# Mutating a nanobody against a PepSY domain

Target, a gammaproteobacterial PepSY domain-containing protein: MKTLIKYLCIVFLLMVSRNIYAAPVNISQQQAASIAQQVNAGRVLGVKRKGDTYQVKILLGNGEVKIIQVDVSSGKIK

Starting nanobody: QVQLVESGGGLVQAGGSLRLSCTASGYTLSVDFEAWYRQAPGKERELVAAIFSDGGLIYADSVKGRFTISRDNTKNTVSLQMDSLKPEDTAVYYCNAYRDDPDDDDDESFWGQGTQVTVSS

Folding the sequences together gives this model.
């Protein structure tokens, strides 16, 4: 009984501690690529982070290579 | 120095076939994609087909089912098999290789001289 209660308390504390110190979650590079593709249909060539933006490089269907800037925190296209 | 040399263009009857080849020197398999573009007189250059480093393929809708892009890494060659050719396929065809520069935002894009394809009715 005492040992089981100890493990239950440890698991509970670990779960609570994770939630208390969670940093703001930025969007991922994969999410940024998906957001950019929703507005500009094409094949993603790569994603680079430049400060507070992701630079999503896309080969468009017309053959143009375009850079779409996506805000790291909000996911808004700039 | 990167050089792309195209071959295989020419005059062909409608319904015929041609195979374009592009041999590359001076770059590695780390390019992001290789492609064929075409430009007809009075029109903008358009993407025809692309082959990506991961094996992914893109075709323009106007050529799907008729054209096949392929790569031979042992010969460092990218080819475009063009079947069931139509007069609308008449254009200068350009080989292209594209590489994102890993150190900055500058891209590297390499172009061949172009090869004429003429499809007569």
């Amino acid at each position: 009984m005492k040992t089981l209660i100890k493990y239950l308390c440890i698991v509970f504390l670990l779960m609570v501690s994770r939630n208390i110190y969670a940093a703001p979650v930025n969007i991922s590079q994969q999410q940024a690529a998906s957001i950019a593709q929703q507005v500009n249909a094409g094949r993603v060539l790569g994603v680079k982070r430049k400060g507070d933006t992701y630079q999503v490089k896309i080969l468009l269907g017309n053959g143009e290579v375009k850079i779409i800037q996506v805000d790291v925190s909000s996911g808004k296209i700039k | 120095q990167v050089q792309l040399v195209e071959s295989g263009g020419g005059l062909v009857q409608a319904g015929g076939s041609l195979r374009l080849s592009c041999t590359a020197s001076g770059y590695t398999l780390s390019v992001d994609f290789e492609a064929w573009y075409r430009q007809a007189p009075g029109k903008e250059r358009e993407l025809v087909a692309a082959i990506f480093s991961d094996g992914g393929l893109i075709y323009a809708d106007s050529v799907k089912g008729r054209f096949t892009i392929s790569r031979d890494n042992t010969k460092n060659t990218v080819s475009l098999q063009m079947d069931s050719l139509k007069p609308e396929d008449t254009a200068v065809y350009y080989c292209n290789a594209y590489r994102d520069d890993p150190d900055d935002d500058d891209d590297e894009s390499f172009w061949g001289q172009g090869t004429q394809v003429t499809v007569s009715s």

The site lies mostly on target strands, where a hydrophobic patch (Leu45, Leu59, Val65) is flanked by positive charges (Arg43, Lys48, Lys50, Lys57). Numbering is sequential along each chain, without an antibody scheme. The nanobody's mutated positions lie in CDR1 (30–33), CDR2 (52–58) and CDR3 (98–109); the partners they touch are always target residues.

All structures and binding outcomes here are computed, and none comes from an assay. Each step mutates the parent, the best design so far, and is compared with it. The parent changes only where stated.

## Step 1

Asp32 grazes target Leu45, and Ile58 packs against Arg43. What do D32N and I58M do?

Prediction: Affinity increases, and this becomes the parent. Asn32 hydrogen-bonds to the Leu45 backbone, while the longer Met58 reaches Leu59 as well as Arg43. Either could explain the gain.

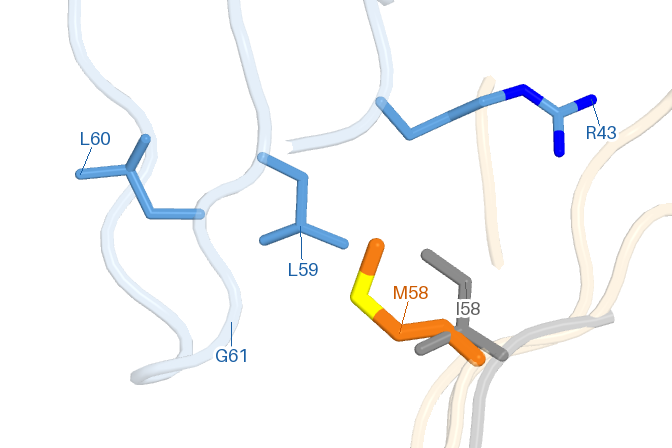
I58M near target Arg43 and Leu59, with the old side chain gray, the new one orange and target residues blue. Each close-up shows one of several predicted models, with close polar atoms joined by dashes; the text counts only contacts that most of the models share.

## Step 2

Tyr98 rests on target Leu45 and Val65, while Asp100 forms salt bridges with Lys48 and Lys57. How do Y98I and D100Q fare?

Prediction: Affinity decreases sharply, and no reliable complex emerges. Losing the ring, the charge or both may be responsible.

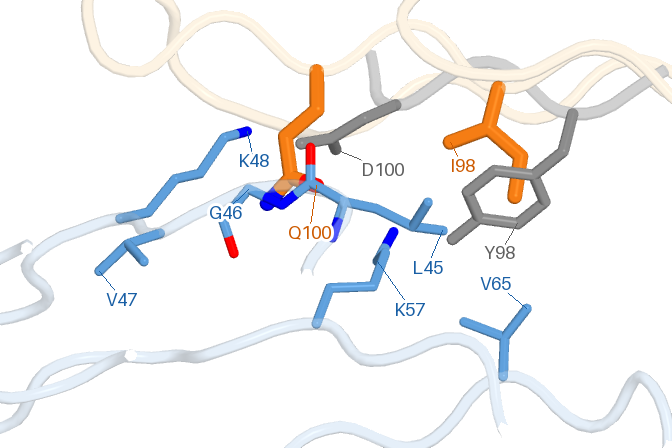
Y98I and D100Q near target Leu45, Lys48, Lys57 and Val65.

## Step 3

Asp100 pairs with those two lysines; Asp103 has no lasting partner. What follows from D100W and D103E?

Prediction: Affinity is essentially unchanged. Trp100 lies against Gly46, Lys48 and Lys57, and Glu103 stays free. Packing on the lysines' carbon chains may repay the lost salt bridges.

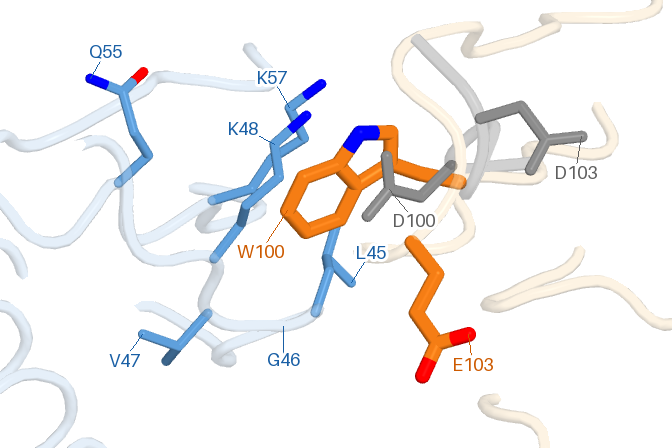
D100W and D103E, with target Gly46, Lys48 and Lys57.

## Step 4

Asp54 pairs with target Arg43, Tyr98 covers Leu45 and Val65, and Asp101 makes a backbone hydrogen bond to Lys48. What about D54G, Y98L and D101A?

Prediction: A large decrease in affinity follows, with the binding mode uncertain. Two acids and a ring disappear together, so the cause is unresolved.

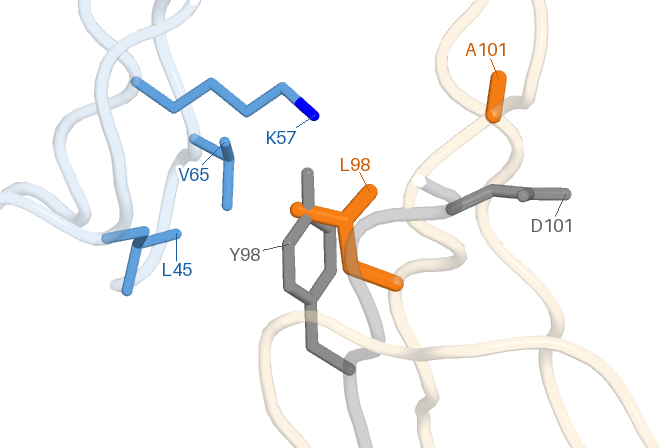
Y98L and D101A, with target Leu45, Lys57 and Val65.

## Step 5

Phe33 spans the target's hydrophobic patch, Leu57 brushes Arg43, and Asp100 bridges Lys48 and Lys57. How do F33M, L57F and D100R compare?

Prediction: Affinity decreases steeply, without a dependable pose. Arg100 would face two like charges, and Met33 lacks a flat packing surface; both could hurt.

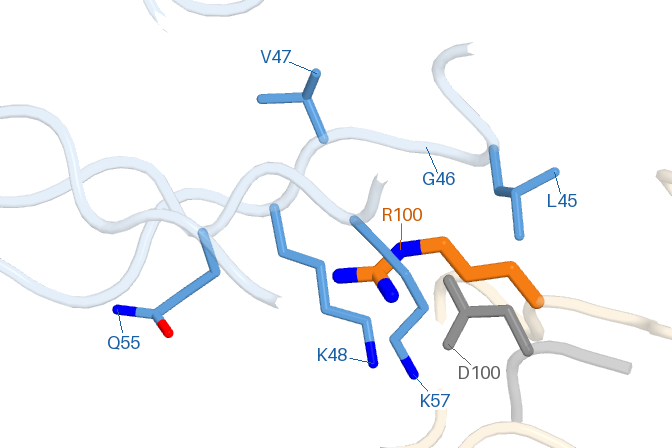
D100R near target Lys48 and Lys57.

## Step 6

Phe33 touches target Leu45, Leu59 and Val65, Asp101 bonds to Lys48 through backbone, and Pro102 grazes that lysine. What do F33I, D101V and P102Q bring?

Prediction: Affinity decreases greatly, and the nanobody cannot be confidently placed. Isoleucine may cover too little of the patch, though CDR3 also changes.

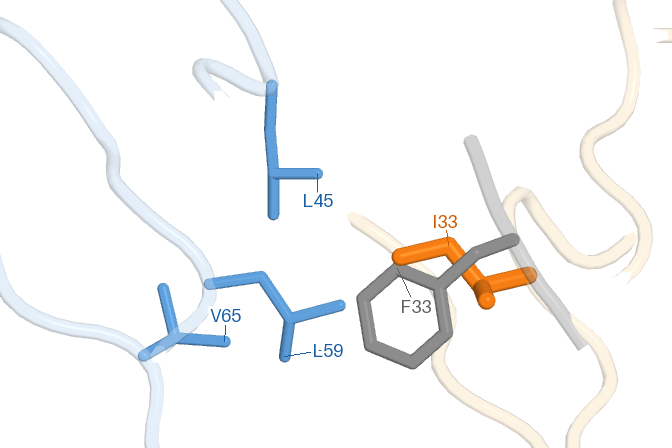
F33I near target Leu45, Leu59 and Val65.

## Step 7

Asn32 bonds to the target's Leu45 backbone, and Phe33 sits on the patch. What happens with N32Y and F33G?

Prediction: Again affinity decreases heavily, with no trustworthy pose. Glycine offers no side chain, and a ring one position earlier apparently cannot compensate.

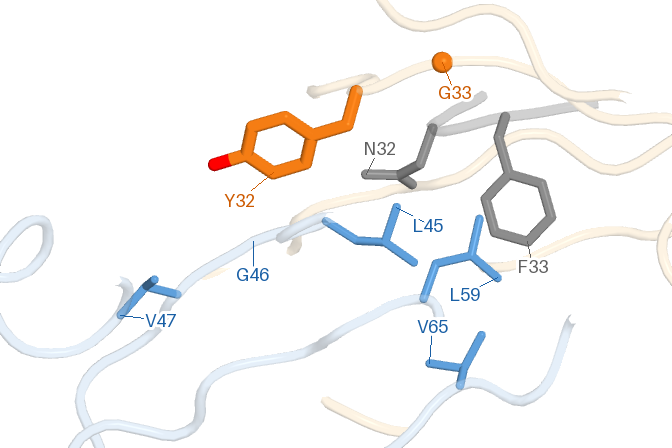
N32Y and F33G near target Leu45, Leu59 and Val65.

## Step 8

Asp54 pairs with target Arg43, Tyr98 contacts Leu45 and Val65, and Pro102 skims Lys48. What is the effect of D54E, Y98F and P102A?

Prediction: Affinity stays about level. Glu54 loses Arg43, Phe98 adds packing on Lys57, and Ala102 gains a backbone hydrogen bond to Lys48. These changes may cancel.

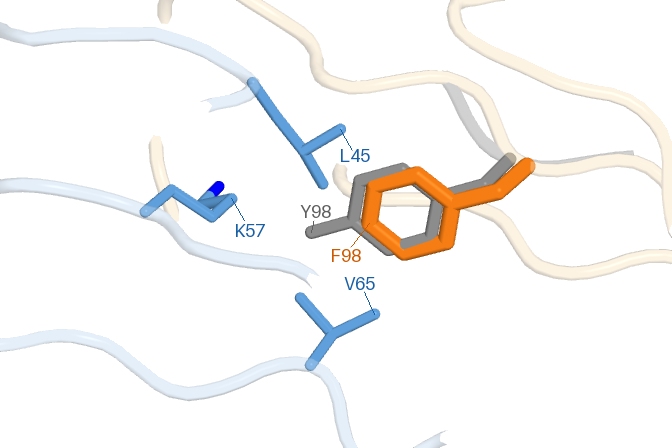
Y98F near target Leu45, Lys57 and Val65.

## Step 9

Asp100 bridges target Lys48 and Lys57, while Ser109 has no steady contact. How do D100W and S109N perform?

Prediction: Affinity barely moves. Trp100 packs as in step 3 and Asn109 finds no partner, again suggesting an even trade of charge for packing.

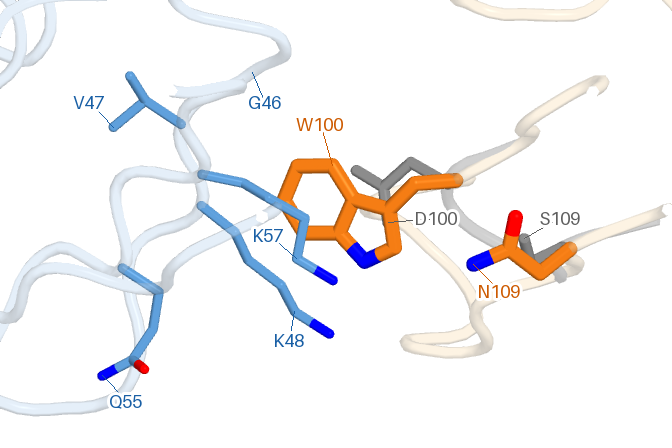
D100W and S109N, with target Gly46, Lys48 and Lys57.

## Step 10

Around target Lys48, Asp100 forms a salt bridge, Pro102 touches lightly and Asp104 makes a backbone hydrogen bond. What do D100W, P102I and D104N do?

Prediction: Affinity increases, giving a new parent. Trp100 now also reaches Val47. Ile102 packs on Lys48 and makes a backbone hydrogen bond to it, while Asn104 only grazes it. Since D100W gave no gain earlier, its companions probably matter, perhaps by letting the loop sit closer.

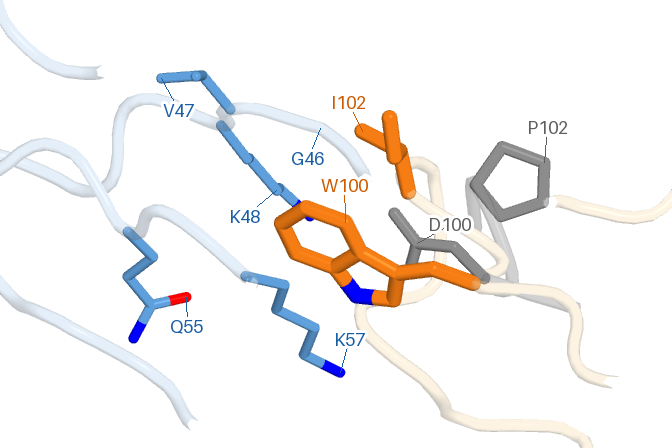
D100W and P102I near target Val47, Lys48 and Lys57.

## Step 11

Phe52 lies on target Arg43, Leu45 and Leu59, and Gly56 just meets Arg43. What follows from F52H and G56R?

Prediction: Affinity decreases substantially. His52 loses Leu45, Arg56 presses against Arg43, and the nanobody's Asp54 loses its salt bridge. Repulsion and poorer packing plausibly combine.

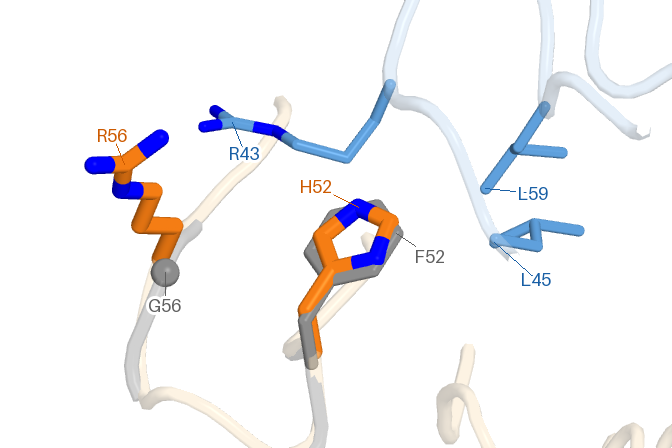
F52H and G56R near target Arg43, Leu45 and Leu59.

## Step 12

Phe33 covers the target's patch, and Ile102 holds Lys48. How do F33V and I102L fare?

Prediction: The decrease in affinity is large. Val33 retains only Leu45, probably being too short for the rest, and Leu102 merely brushes Val47 and Lys48.

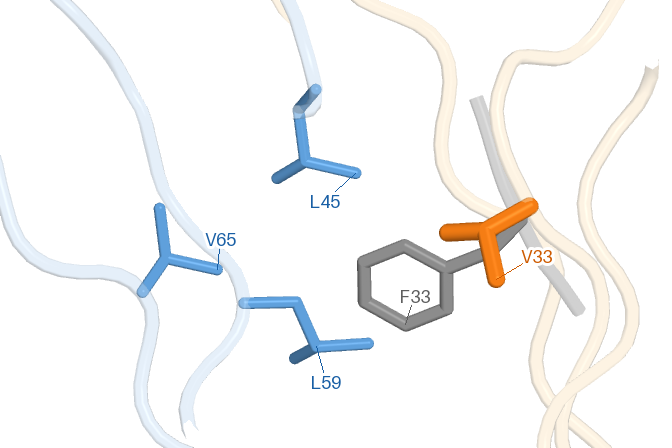
F33V near target Leu45, Leu59 and Val65.

## Step 13

Phe52 and Asp54 both engage target Arg43, by packing and salt bridge respectively. What about F52Y and D54S?

Prediction: Affinity decreases strongly. Tyr52 keeps the ring's contacts, but Ser54 offers only a hydrogen bond, and the nanobody's Met58 leaves Leu59. The lost charge and added hydroxyl on the ring may both contribute.

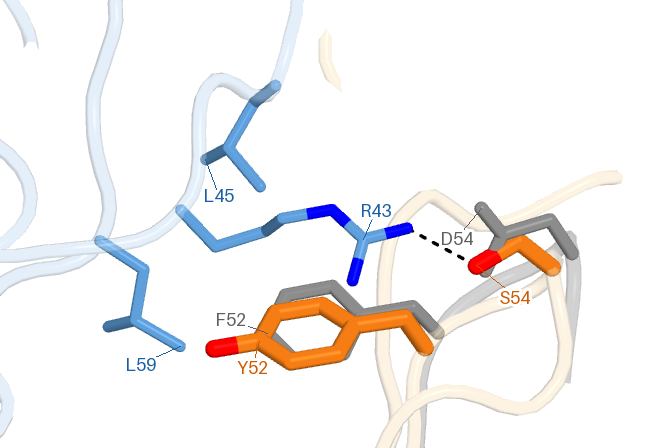
F52Y and D54S near target Arg43, Leu45 and Leu59.

## Step 14

Phe33 and Tyr98 share the target's patch; in this parent Tyr98 also hydrogen-bonds to Lys57, the salt-bridge partner of Asp107. What do F33Y, Y98R and D107E bring?

Prediction: Affinity decreases drastically, leaving no credible arrangement. Arg98 would put positive charge near Lys57, and Tyr33 a hydroxyl on hydrophobic surface, but neither is tested alone.

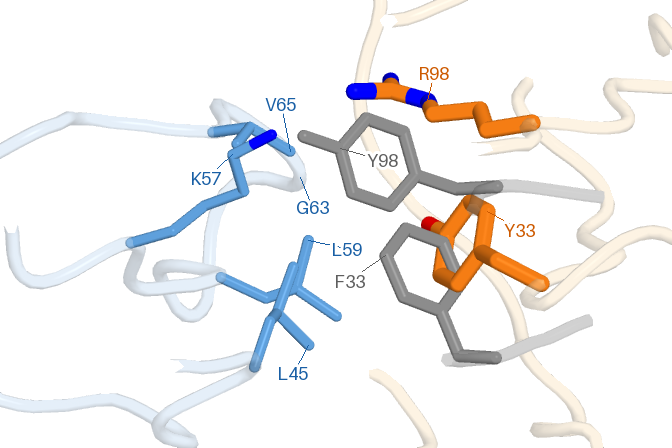
Y98R and F33Y near target Leu45, Lys57, Leu59 and Val65.

## Step 15

Tyr98 packs on target Leu45 and Val65 and bonds to Lys57; Asp103 grazes Lys48. What happens with Y98F and D103E?

Prediction: Affinity increases, and both mutations enter the parent. Phe98 exchanges the hydrogen bond for packing on Lys57, while Glu103 remains peripheral. A nonpolar ring may suit this spot, although each mutation appeared earlier in a combination that brought no gain.

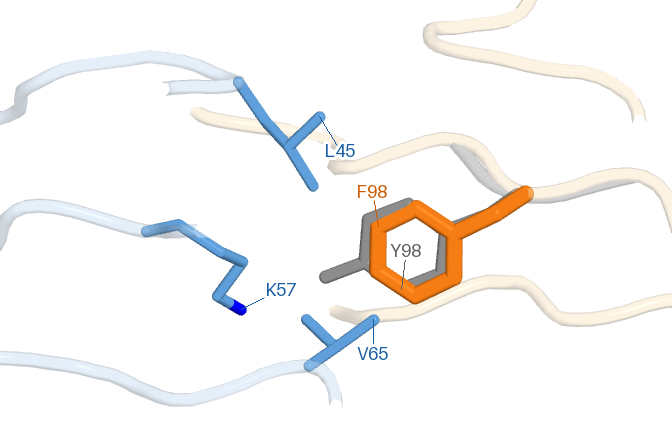
Y98F beside target Leu45, Lys57 and Val65.

## Step 16

Asn32 bonds to and packs on target Leu45, Phe98 touches Leu45, Lys57 and Val65, and Glu103 skims Lys48. How do N32M, F98Y and E103Y compare?

Prediction: Affinity decreases. Tyr98 regains its hydrogen bond, but Met32 hardly meets Leu45, Tyr103 has no partner, and the nanobody's Trp100 loses Val47. Methionine's nonpolar side chain cannot replace asparagine's bond, which may explain part of the loss.

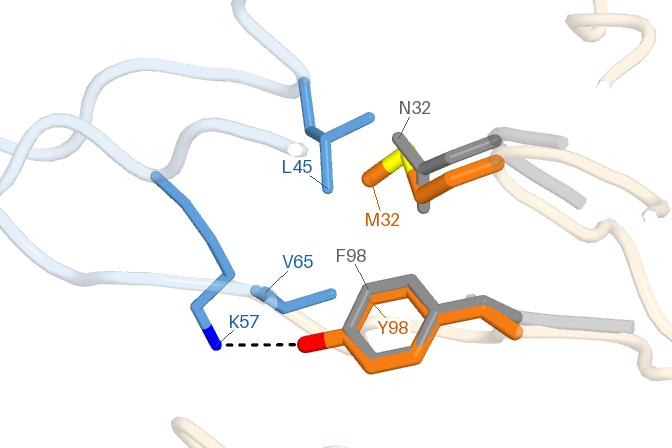
F98Y and N32M near target Leu45, Lys57 and Val65.

## Step 17

Phe52 contacts target Arg43, Leu45 and Leu59, and Ile102 holds Lys48. What is the effect of F52Y and I102L?

Prediction: This pair decreases affinity. Both residues keep their contacts, yet the nanobody's Met58 loses Gly42, Arg43 and Leu59. Met58 also suffered in step 13, so the Tyr52 hydroxyl may displace it.

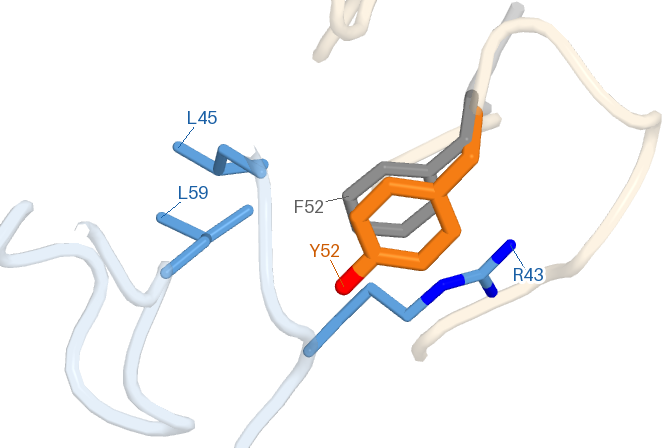
F52Y near target Arg43, Leu45 and Leu59.

## Step 18

Ser30, Val31 and Glu108 make no steady target contacts. What do S30D, V31L and E108Y do?

Prediction: Affinity holds roughly constant, presumably because the replacements also stay clear of the target.

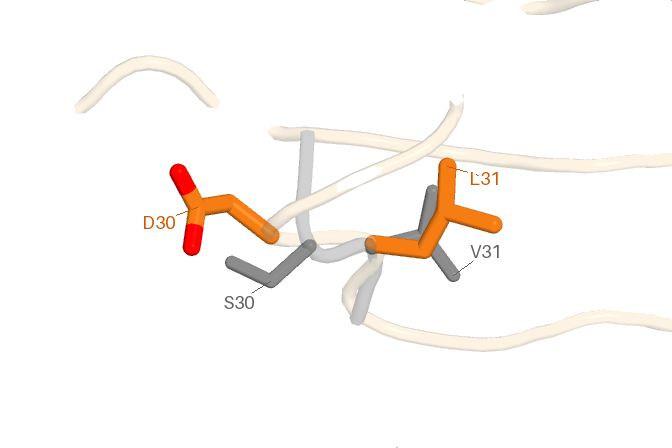
S30D and V31L, with no target residue near enough to draw.

## Step 19

Phe33 sits on the target's patch, and Ile102 packs against Lys48. How do F33T and I102D perform?

Prediction: Affinity decreases markedly, and the pose becomes uncertain. Both mutations remove hydrophobic bulk, which a possible charge attraction to Lys48 apparently cannot offset.

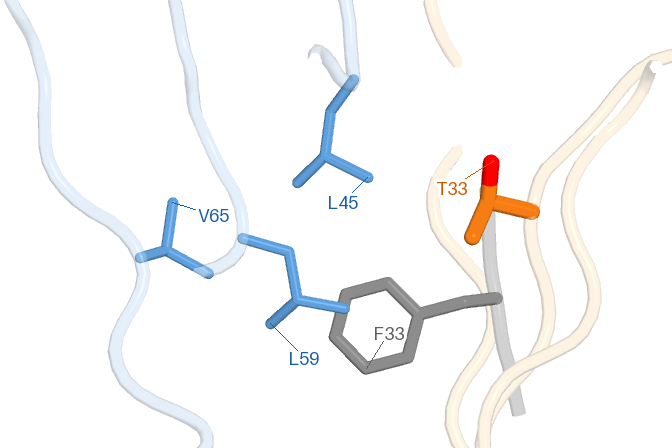
F33T near target Leu45, Leu59 and Val65.

## What this target wants

The best design comes from step 15 and carries D32N, I58M, Y98F, D100W, P102I, D103E and D104N. Its predicted affinity is far above the start's, with moderate confidence in the modelled interface.

Final nanobody: QVQLVESGGGLVQAGGSLRLSCTASGYTLSVNFEAWYRQAPGKERELVAAIFSDGGLMYADSVKGRFTISRDNTKNTVSLQMDSLKPEDTAVYYCNAFRWDIENDDDESFWGQGTQVTVSS

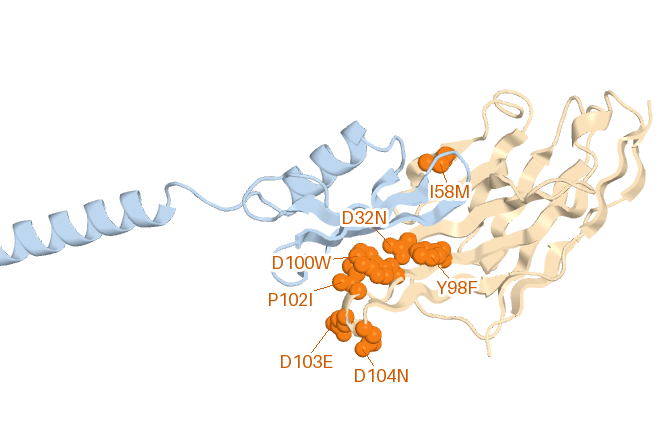
The final complex, with the target pale blue, the nanobody pale orange and mutated side chains as orange spheres.

The predictions favor aromatic rings on the target's hydrophobic patch: phenylalanine at nanobody positions 33 and 52, and phenylalanine or tyrosine at 98. Beside them, Asn32 bonds to the Leu45 backbone, Met58 packs around Arg43, and Trp100 and Ile102 cover target Lys48. Framework Tyr37 and Leu47, never varied, contact target Gly63. Around this core, nanobody Asp54, Asp105 and Asp107 pair with target Arg43, Lys50 and Lys57 respectively.

The predictions argue against replacing Phe33 or Phe52, removing the ring at 98, or placing arginine near the target's positive charges. Every such design has lower predicted affinity, although each carries other mutations too. Nanobody positions 30, 31, 108 and 109 appear tolerant, but the changes tried there add nothing.